The target is UPF0102 protein SAMN05192585_1197, from Eubacteriales, and the starting design is a 122-residue nanobody that sits across a helix, a strand and nearby loops on it. All structures and outcomes here are computed, not measured: each complex is predicted, then scored at its interface.

Target: MRETGNKGEGYAAEYLKNNGYNTLARNYSSRYGEVDIIASKDEFIVFVEVKTRNSRCAYSPREAVDIAKMRKITKTALCYLQEHPSTLQPRFDVIEIVTKANEPFSVLSCDHIINAFDSVL

Starting design: QVQLQESGGGLVQAGGSLRLSCAASGRTDDVLTMGWFRQAPGKEREFVAAVITQVGNTYNADSVKGRFTISRDNAKNTVSLQMNSLKPEDTAVYYCAANEGLSLRLSSYDYWGQGTQVTVSS

A model of the two together, with the target as the first chain:
Amino acid sequence: MRETGNKGEGYAAEYLKNNGYNTLARNYSSRYGEVDIIASKDEFIVFVEVKTRNSRCAYSPREAVDIAKMRKITKTALCYLQEHPSTLQPRFDVIEIVTKANEPFSVLSCDHIINAFDSVL
Amino acid sequence: QVQLQESGGGLVQAGGSLRLSCAASGRTDDVLTMGWFRQAPGKEREFVAAVITQVGNTYNADSVKGRFTISRDNAKNTVSLQMNSLKPEDTAVYYCAANEGLSLRLSSYDYWGQGTQVTVSS
Repeated sequence: MRETGNKGEGYAAEYLKNNGYNTLARNYSSRYGEVDIIASKDEFIVFVEVKTRNSRCAYSPREAVDIAKMRKITKTALCYLQEHPSTLQPRFDVIEIVTKANEPFSVLSCDHIINAFDSVL
Repeated sequence: QVQLQESGGGLVQAGGSLRLSCAASGRTDDVLTMGWFRQAPGKEREFVAAVITQVGNTYNADSVKGRFTISRDNAKNTVSLQMNSLKPEDTAVYYCAANEGLSLRLSSYDYWGQGTQVTVSS
């Protein structure tokens, strides 16, 4: 349900802070879609999609972000950059979180995939 | 599908200025980023400057920051590079490039012009 996804996003946001990222926005919405986390580090402004899955998924949860989702994220990033001009280079990342099935939120793994996809219209 | 044509190159004295232009034609609706790269003899092609065409955010390599200014002309699908305080080390072939994404990495640019020579004499 959305509660698990919200806790995954919170976990991912804290993970990013602990790794030196400055959070600029969470759940940023546009008429095209939304971006889960927008953060900055070094020369990058990073648009992050958080994918949370439970451990009962026996196969790899590493499905690529599909083209339609990439387009929505790209258009929403353009909206953000229009509202918040930045000299930082755009980058698109994915954070994959696997949790224990049938238990209170408990993270088994957190994988930060840098440059997970190129933006596309 | 997208064609890029550079203009404005030439020979200039050190300390002088040049303005390069790049006109995009064809299926330009999908282009998000346009920019300039340069390649000196015996060197790898390097990033110079870029602009996100729809929003106007610009980016400059450190070596040209403060001297080069990239801009766009909304009317003509044209991007220009104003080059001031030119130095002999700016001598290179300058290539216009276009990217259907927002990445500034060399490998992300899909379309390239033929290049225009800039020569800065001491």

Numbering is sequential along each chain, with no antibody scheme. All three binding loops, or CDRs, take part. In CDR1, Leu32 rests on target Leu78 and Leu121. In CDR2, Val55, Asn57 and Tyr59 follow the target from Gln82 to Pro90. In CDR3, Leu102 lies on a largely hydrophobic patch, while Leu104 and Arg105 meet polar residues nearby.

## Design 1: L102Q

Binder Leu102 packs against target Leu78, Pro90, Phe92 and Ser119, and its backbone hydrogen-bonds to that serine. What does glutamine do here?

Prediction: The modelled interaction gets weaker, and no reliable pose emerges. A polar amide probably suits these greasy neighbours poorly.

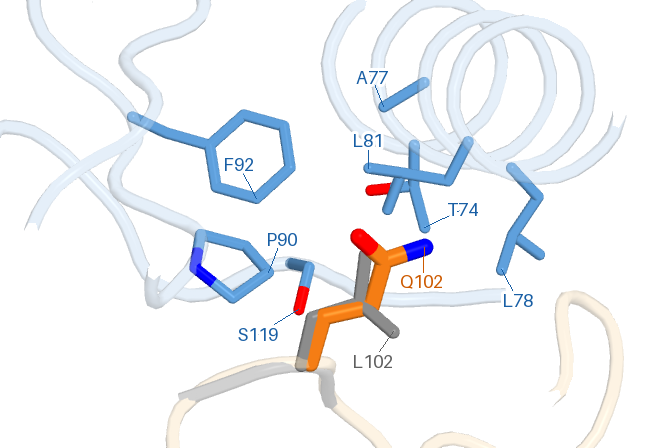
L102Q overlaid on the earlier pose, with the old side chain gray, the new one orange, and target residues including Leu78, Pro90 and Phe92 blue. These views use one predicted model apiece and draw its polar contacts as dashes; the text counts only contacts that most of the models share.

## Design 2: V55Y

Binder Val55 touches Gln82 on the target helix. How does tyrosine compare?

Prediction: It is inferior by the score. The nanobody's placement is uncertain, but the ring may be too bulky beside the helix.

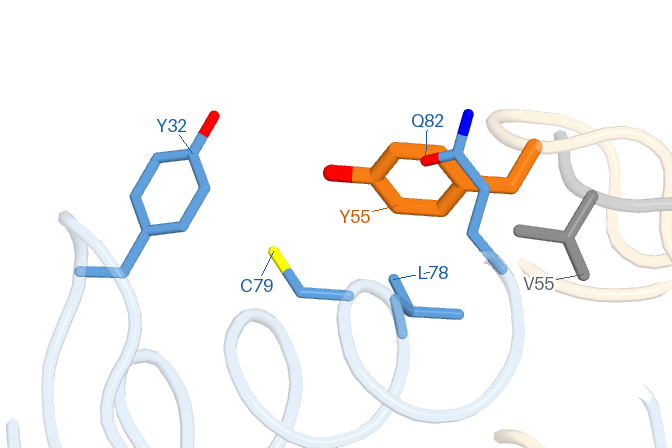
V55Y near target Leu78, Cys79 and Gln82.

## Design 3: Y59R/E100D/R105Y

Binder Tyr59 lies along target Thr87 to Pro90, hydrogen-bonding to the Leu88 backbone. Binder Glu100 grazes the target's tail, and Arg105 forms a salt bridge with target Asp118. What if all three change?

Prediction: The edits are predicted to destabilize the complex, leaving no dependable pose. Losing the ring or the salt bridge could be responsible.

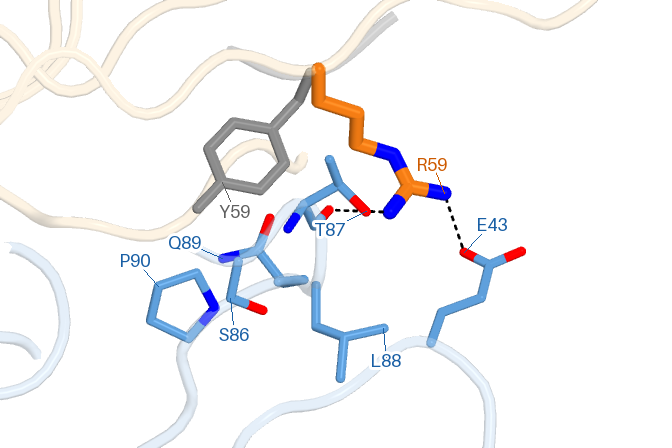
Y59R beside target Ser86 through Pro90.

## Design 4: L104K

Binder Leu104 leans on target Gln89. What happens with lysine?

Prediction: The modelled interaction weakens. With the pose unresolved, a preference for uncharged packing here is only a guess.

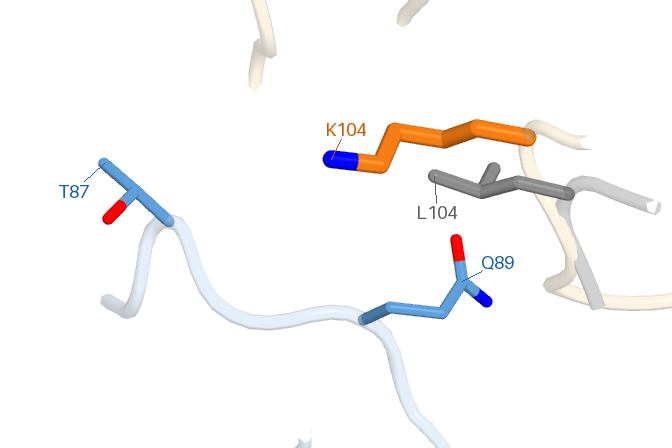
L104K near target Thr87 and Gln89.

## Design 5: G101P/L102F/S103Y

Binder Gly101 and Ser103 brush target Ser119, flanking Leu102 on its hydrophobic patch. How do three ring-bearing residues fare?

Prediction: The design is inferior by the score and cannot be placed reliably. Added stiffness and bulk may distort the loop.

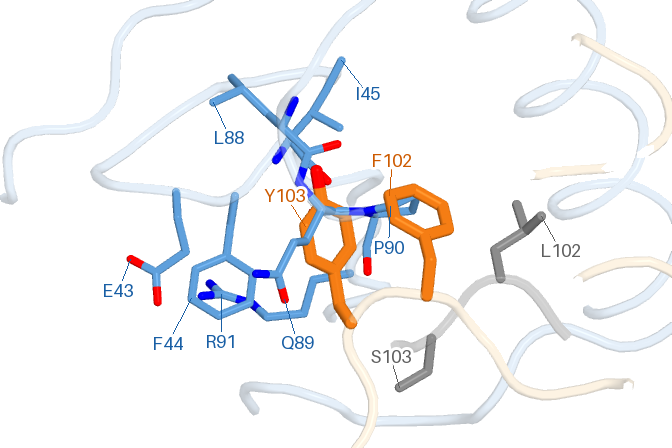
L102F/S103Y overlaid on the earlier pose, near target Phe44, Gln89 and Pro90.

## Design 6: N57S/Y59F/L102K

Binder Asn57 and Tyr59 hydrogen-bond to the backbone of target Ser86 and Leu88, respectively. What if both are trimmed, while lysine replaces binder Leu102 on the hydrophobic patch?

Prediction: A less stable complex is expected, with no clear pose. Burying a charge is a plausible cost, though the edits cannot be separated.

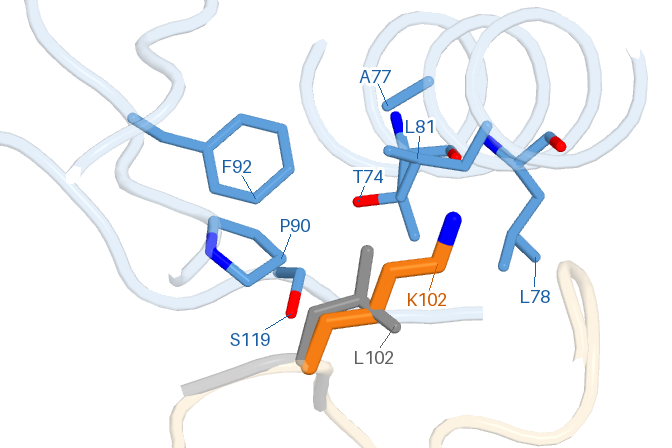
L102K overlaid on the earlier pose, among target Leu78, Pro90 and Phe92.

## Design 7: Y59W/E100R/L102G

Binder Tyr59 and Leu102 both touch target Pro90, while Glu100 skims the target's tail. What follows from enlarging the ring, reversing the charge and removing the leucine side chain?

Prediction: The modelled interaction gets weaker and its geometry is unsettled. Glycine may leave the hydrophobic patch uncovered.

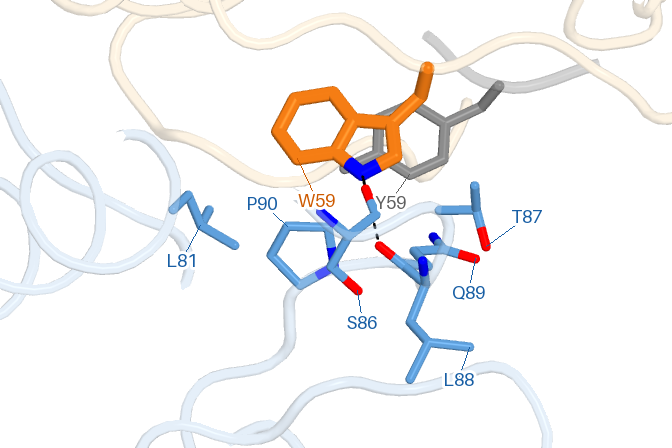
Y59W near target Leu81, Leu88 and Pro90.

## Design 8: V55Y/G101S/L102I

Binder Val55 meets target Gln82, Gly101 brushes target Ser119, and Leu102 covers the patch. How do tyrosine, serine and isoleucine compare?

Prediction: They are inferior by the score, with no trustworthy pose. V55Y was unfavorable alone, so this says little about the other edits.

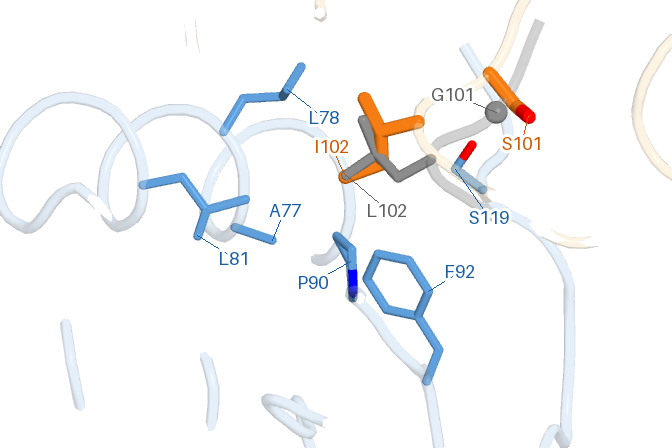
G101S/L102I near target Leu78, Phe92 and Ser119.

## Design 9: V55I

Binder Val55 packs against target Gln82. What does one more carbon do?

Prediction: Isoleucine is predicted to stabilize the complex, and V55I is carried forward. It keeps target Gln82 and adds Leu81, although binder Tyr59 loses its hydrogen bond. A modest aliphatic extension seems to fit the helix where a ring does not.

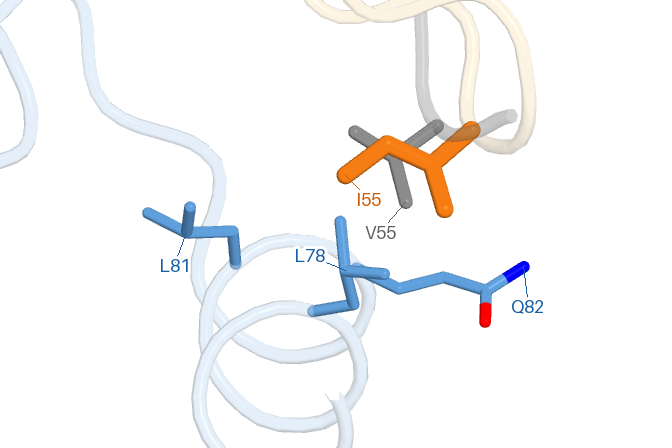
V55I beside target Leu78, Leu81 and Gln82.

## Design 10: G101M

Binder Gly101 makes only glancing contact with target Ser119. What if it becomes methionine?

Prediction: The modelled interaction gets stronger, so G101M joins the best design so far. Met101 reaches target Phe117, and its flexible, nonpolar chain probably covers surface that glycine cannot. Elsewhere, binder Ile55 gains target Leu78, while binder Tyr59 leaves target Thr87.

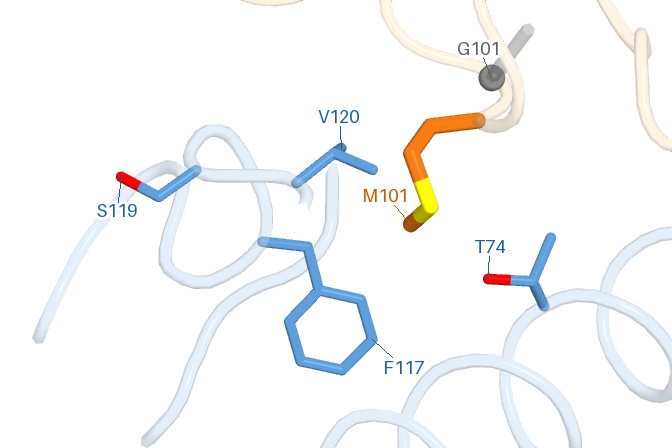
G101M near target Phe117, Ser119 and Val120.

## Design 11: V31I/T33V/Y59F

Binder Val31 and Thr33 have no steady partners on the target. In the current model, binder Tyr59 touches target Gln89 and Pro90 and again hydrogen-bonds to the Leu88 backbone. What if all three become more hydrophobic?

Prediction: The result is superior by the score, and all three edits stay. Phe59 packs against target Thr87 and Pro90, so the hydroxyl appears dispensable. Binder Met101 gains target Asp118, while binder Leu32 and Ile55 lose their packing on target Leu78. Ile31 and Val33 make no lasting contact, and the contacts do not clearly explain the gain.

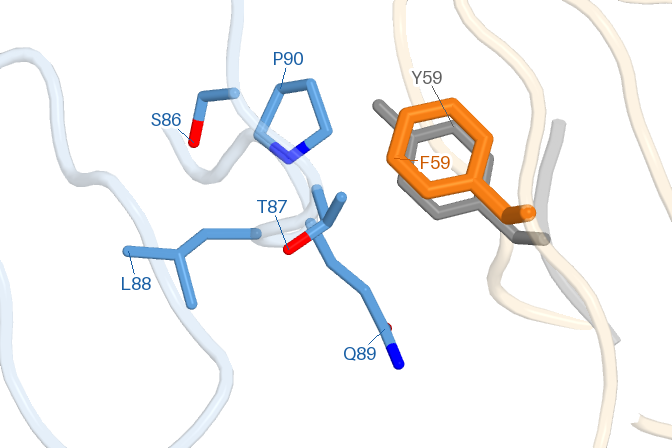
Y59F alongside target Thr87, Leu88 and Pro90.

## Design 12: E100V

Binder Glu100 now has no consistent target contact. Does valine make a difference?

Prediction: The score is about level, and the edit is not kept. Val100 grazes target Ser119 and Val120. Binder Leu32 gains target Val120 and Leu121, and binder Leu102 adds a backbone hydrogen bond with target Ser119. Losing the salt bridge from binder Arg105 may offset these gains.

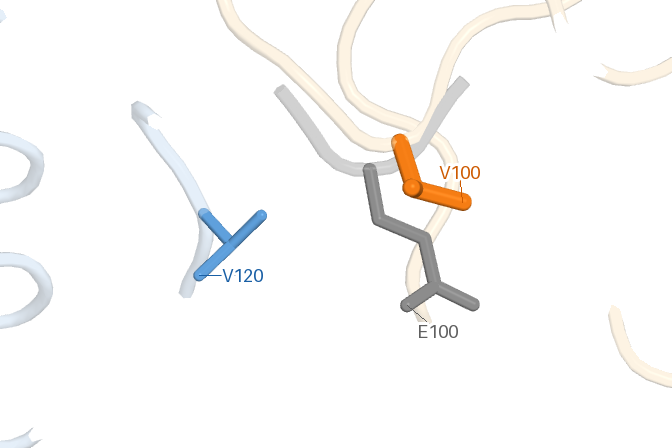
E100V beside target Val120.

## Design 13: L32I

Binder Leu32 lightly touches target Thr74 and Leu78. What does moving its branch point do?

Prediction: The modelled interaction is essentially unchanged, and leucine stays. Isoleucine makes the same faint contacts, probably too loose for shape to matter.

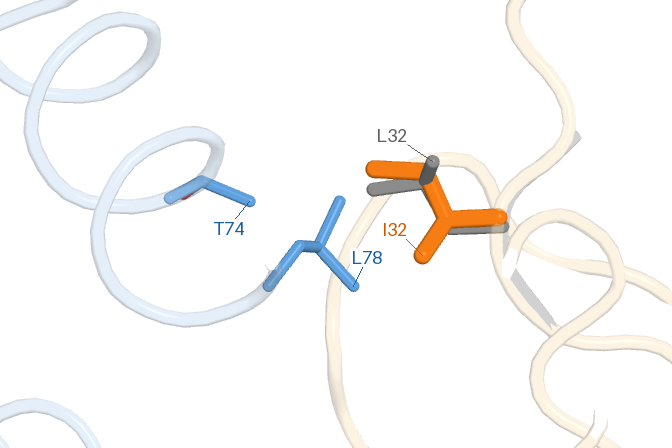
L32I near target Thr74 and Leu78.

## Design 14: F59L

Binder Phe59 rests on target Thr87 and Pro90. How does leucine fare?

Prediction: It is predicted to destabilize the complex greatly, and no reliable pose remains. Hydrophobicity alone seems insufficient; a broad, flat ring may be needed against the proline.

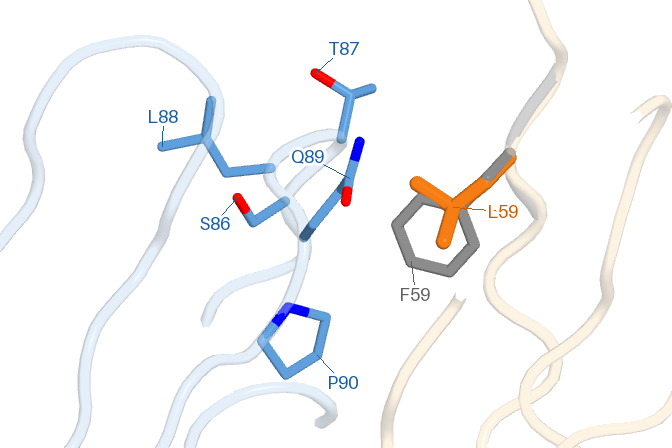
F59L overlaid on the earlier pose, beside target Thr87 and Pro90.

## Design 15: Q54R/S103T/D110R

Binder Gln54 brushes target Leu78, while binder Ser103 and Asp110 lack steady target contacts. What comes of two arginines and a threonine?

Prediction: The modelled interaction strengthens, and the set is carried forward. Arg54 packs against target Leu121, Thr103 grazes target Pro90 and Ser119, and Arg110 finds no regular partner. Binder Leu32 also gains target Leu121, Phe59 gains target Leu88, and Asn57 hydrogen-bonds to the target Leu81 backbone. These contacts may outweigh the loss of binder Arg105's salt bridge, but no single edit can take credit.

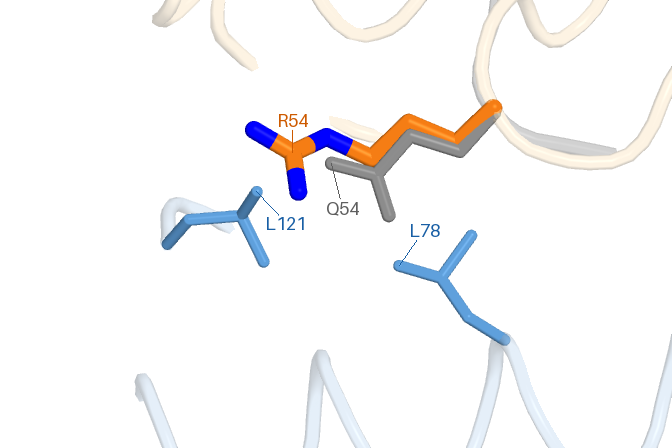
Q54R near target Leu78 and Leu121.

## Design 16: T58K/L102I/R105K

Binder Leu102 now packs against target Thr74, Leu78, Pro90 and Phe92, with backbone hydrogen bonds to Ser119. Binder Thr58 has no steady contact, and Arg105 touches target Asn115. What do an isoleucine and two lysines do?

Prediction: The design is far inferior by the score, with its pose undetermined. Isoleucine's branching next to the backbone may fit the patch poorly, though either lysine could contribute.

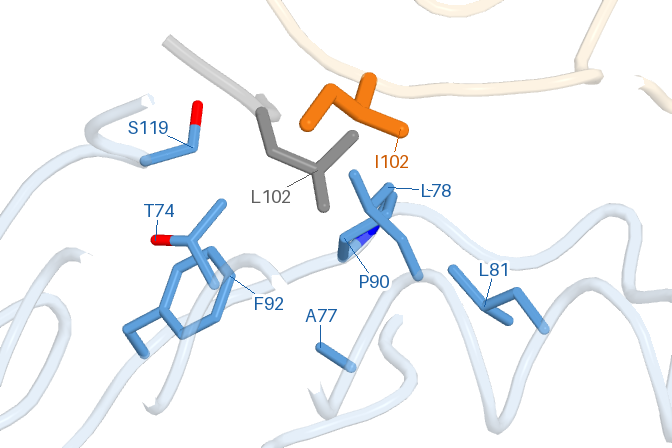
L102I among target Thr74, Leu78, Pro90 and Phe92.

## Design 17: I55L/F59Y/L102H

Binder Ile55 meets target Leu81 and Gln82, Phe59 covers target Thr87, Leu88 and Pro90, and Leu102 occupies the patch. How do leucine, tyrosine and histidine compare?

Prediction: The modelled interaction gets much weaker, without a dependable pose. Polar histidine on the patch is a likely cause, but it is not tested alone.

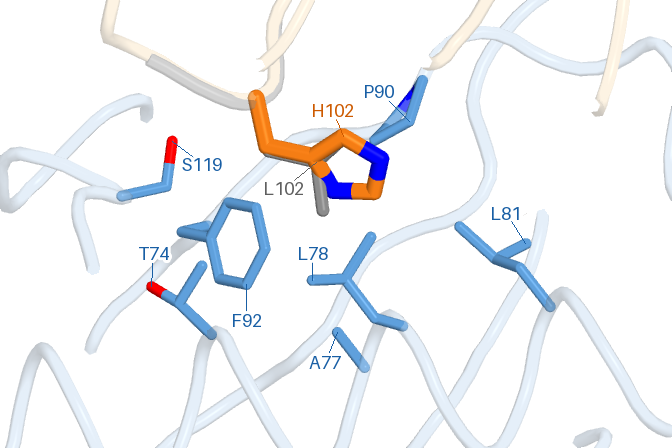
L102H overlaid on the earlier pose, near target Leu78, Pro90 and Phe92.

## What this target wants

The best overall is design 15, far superior to the start by the score and with a confidently predicted interface. It carries V31I/T33V/Q54R/V55I/Y59F/G101M/S103T/D110R.

Final design: QVQLQESGGGLVQAGGSLRLSCAASGRTDDILVMGWFRQAPGKEREFVAAVITRIGNTFNADSVKGRFTISRDNAKNTVSLQMNSLKPEDTAVYYCAANEMLTLRLSSYRYWGQGTQVTVSS

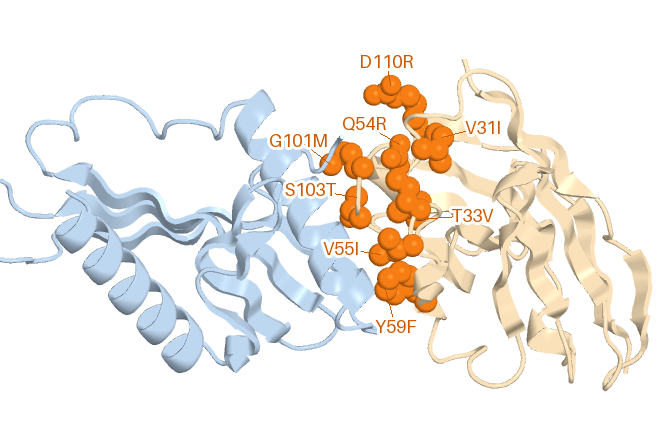
The final complex, with the target pale blue, the binder pale orange, and side chains that differ from the start as orange spheres.

The predictions favor a binder built around well-fitted hydrophobic side chains. Leucine at binder position 102 covers target Thr74, Leu78, Pro90 and Phe92 while its backbone pairs with Ser119. Every design replacing it scores worse, although only glutamine is tested alone. Binder position 59 favors an aromatic ring of phenylalanine's size against target Pro90, position 55 favors isoleucine against the helix, and position 101 favors methionine over glycine.

Around this core, the best model puts binder Leu32 and Arg54 on target Leu121, Asn57 on the target Leu81 backbone, and Leu104 on target Gln89. Binder positions 32 and 100 tolerate the swaps tried, and the salt bridge to target Asp118 appears optional. In the binder, the predictions argue against polar or charged residues at 102, tyrosine at 55, leucine at 59 and lysine at 104.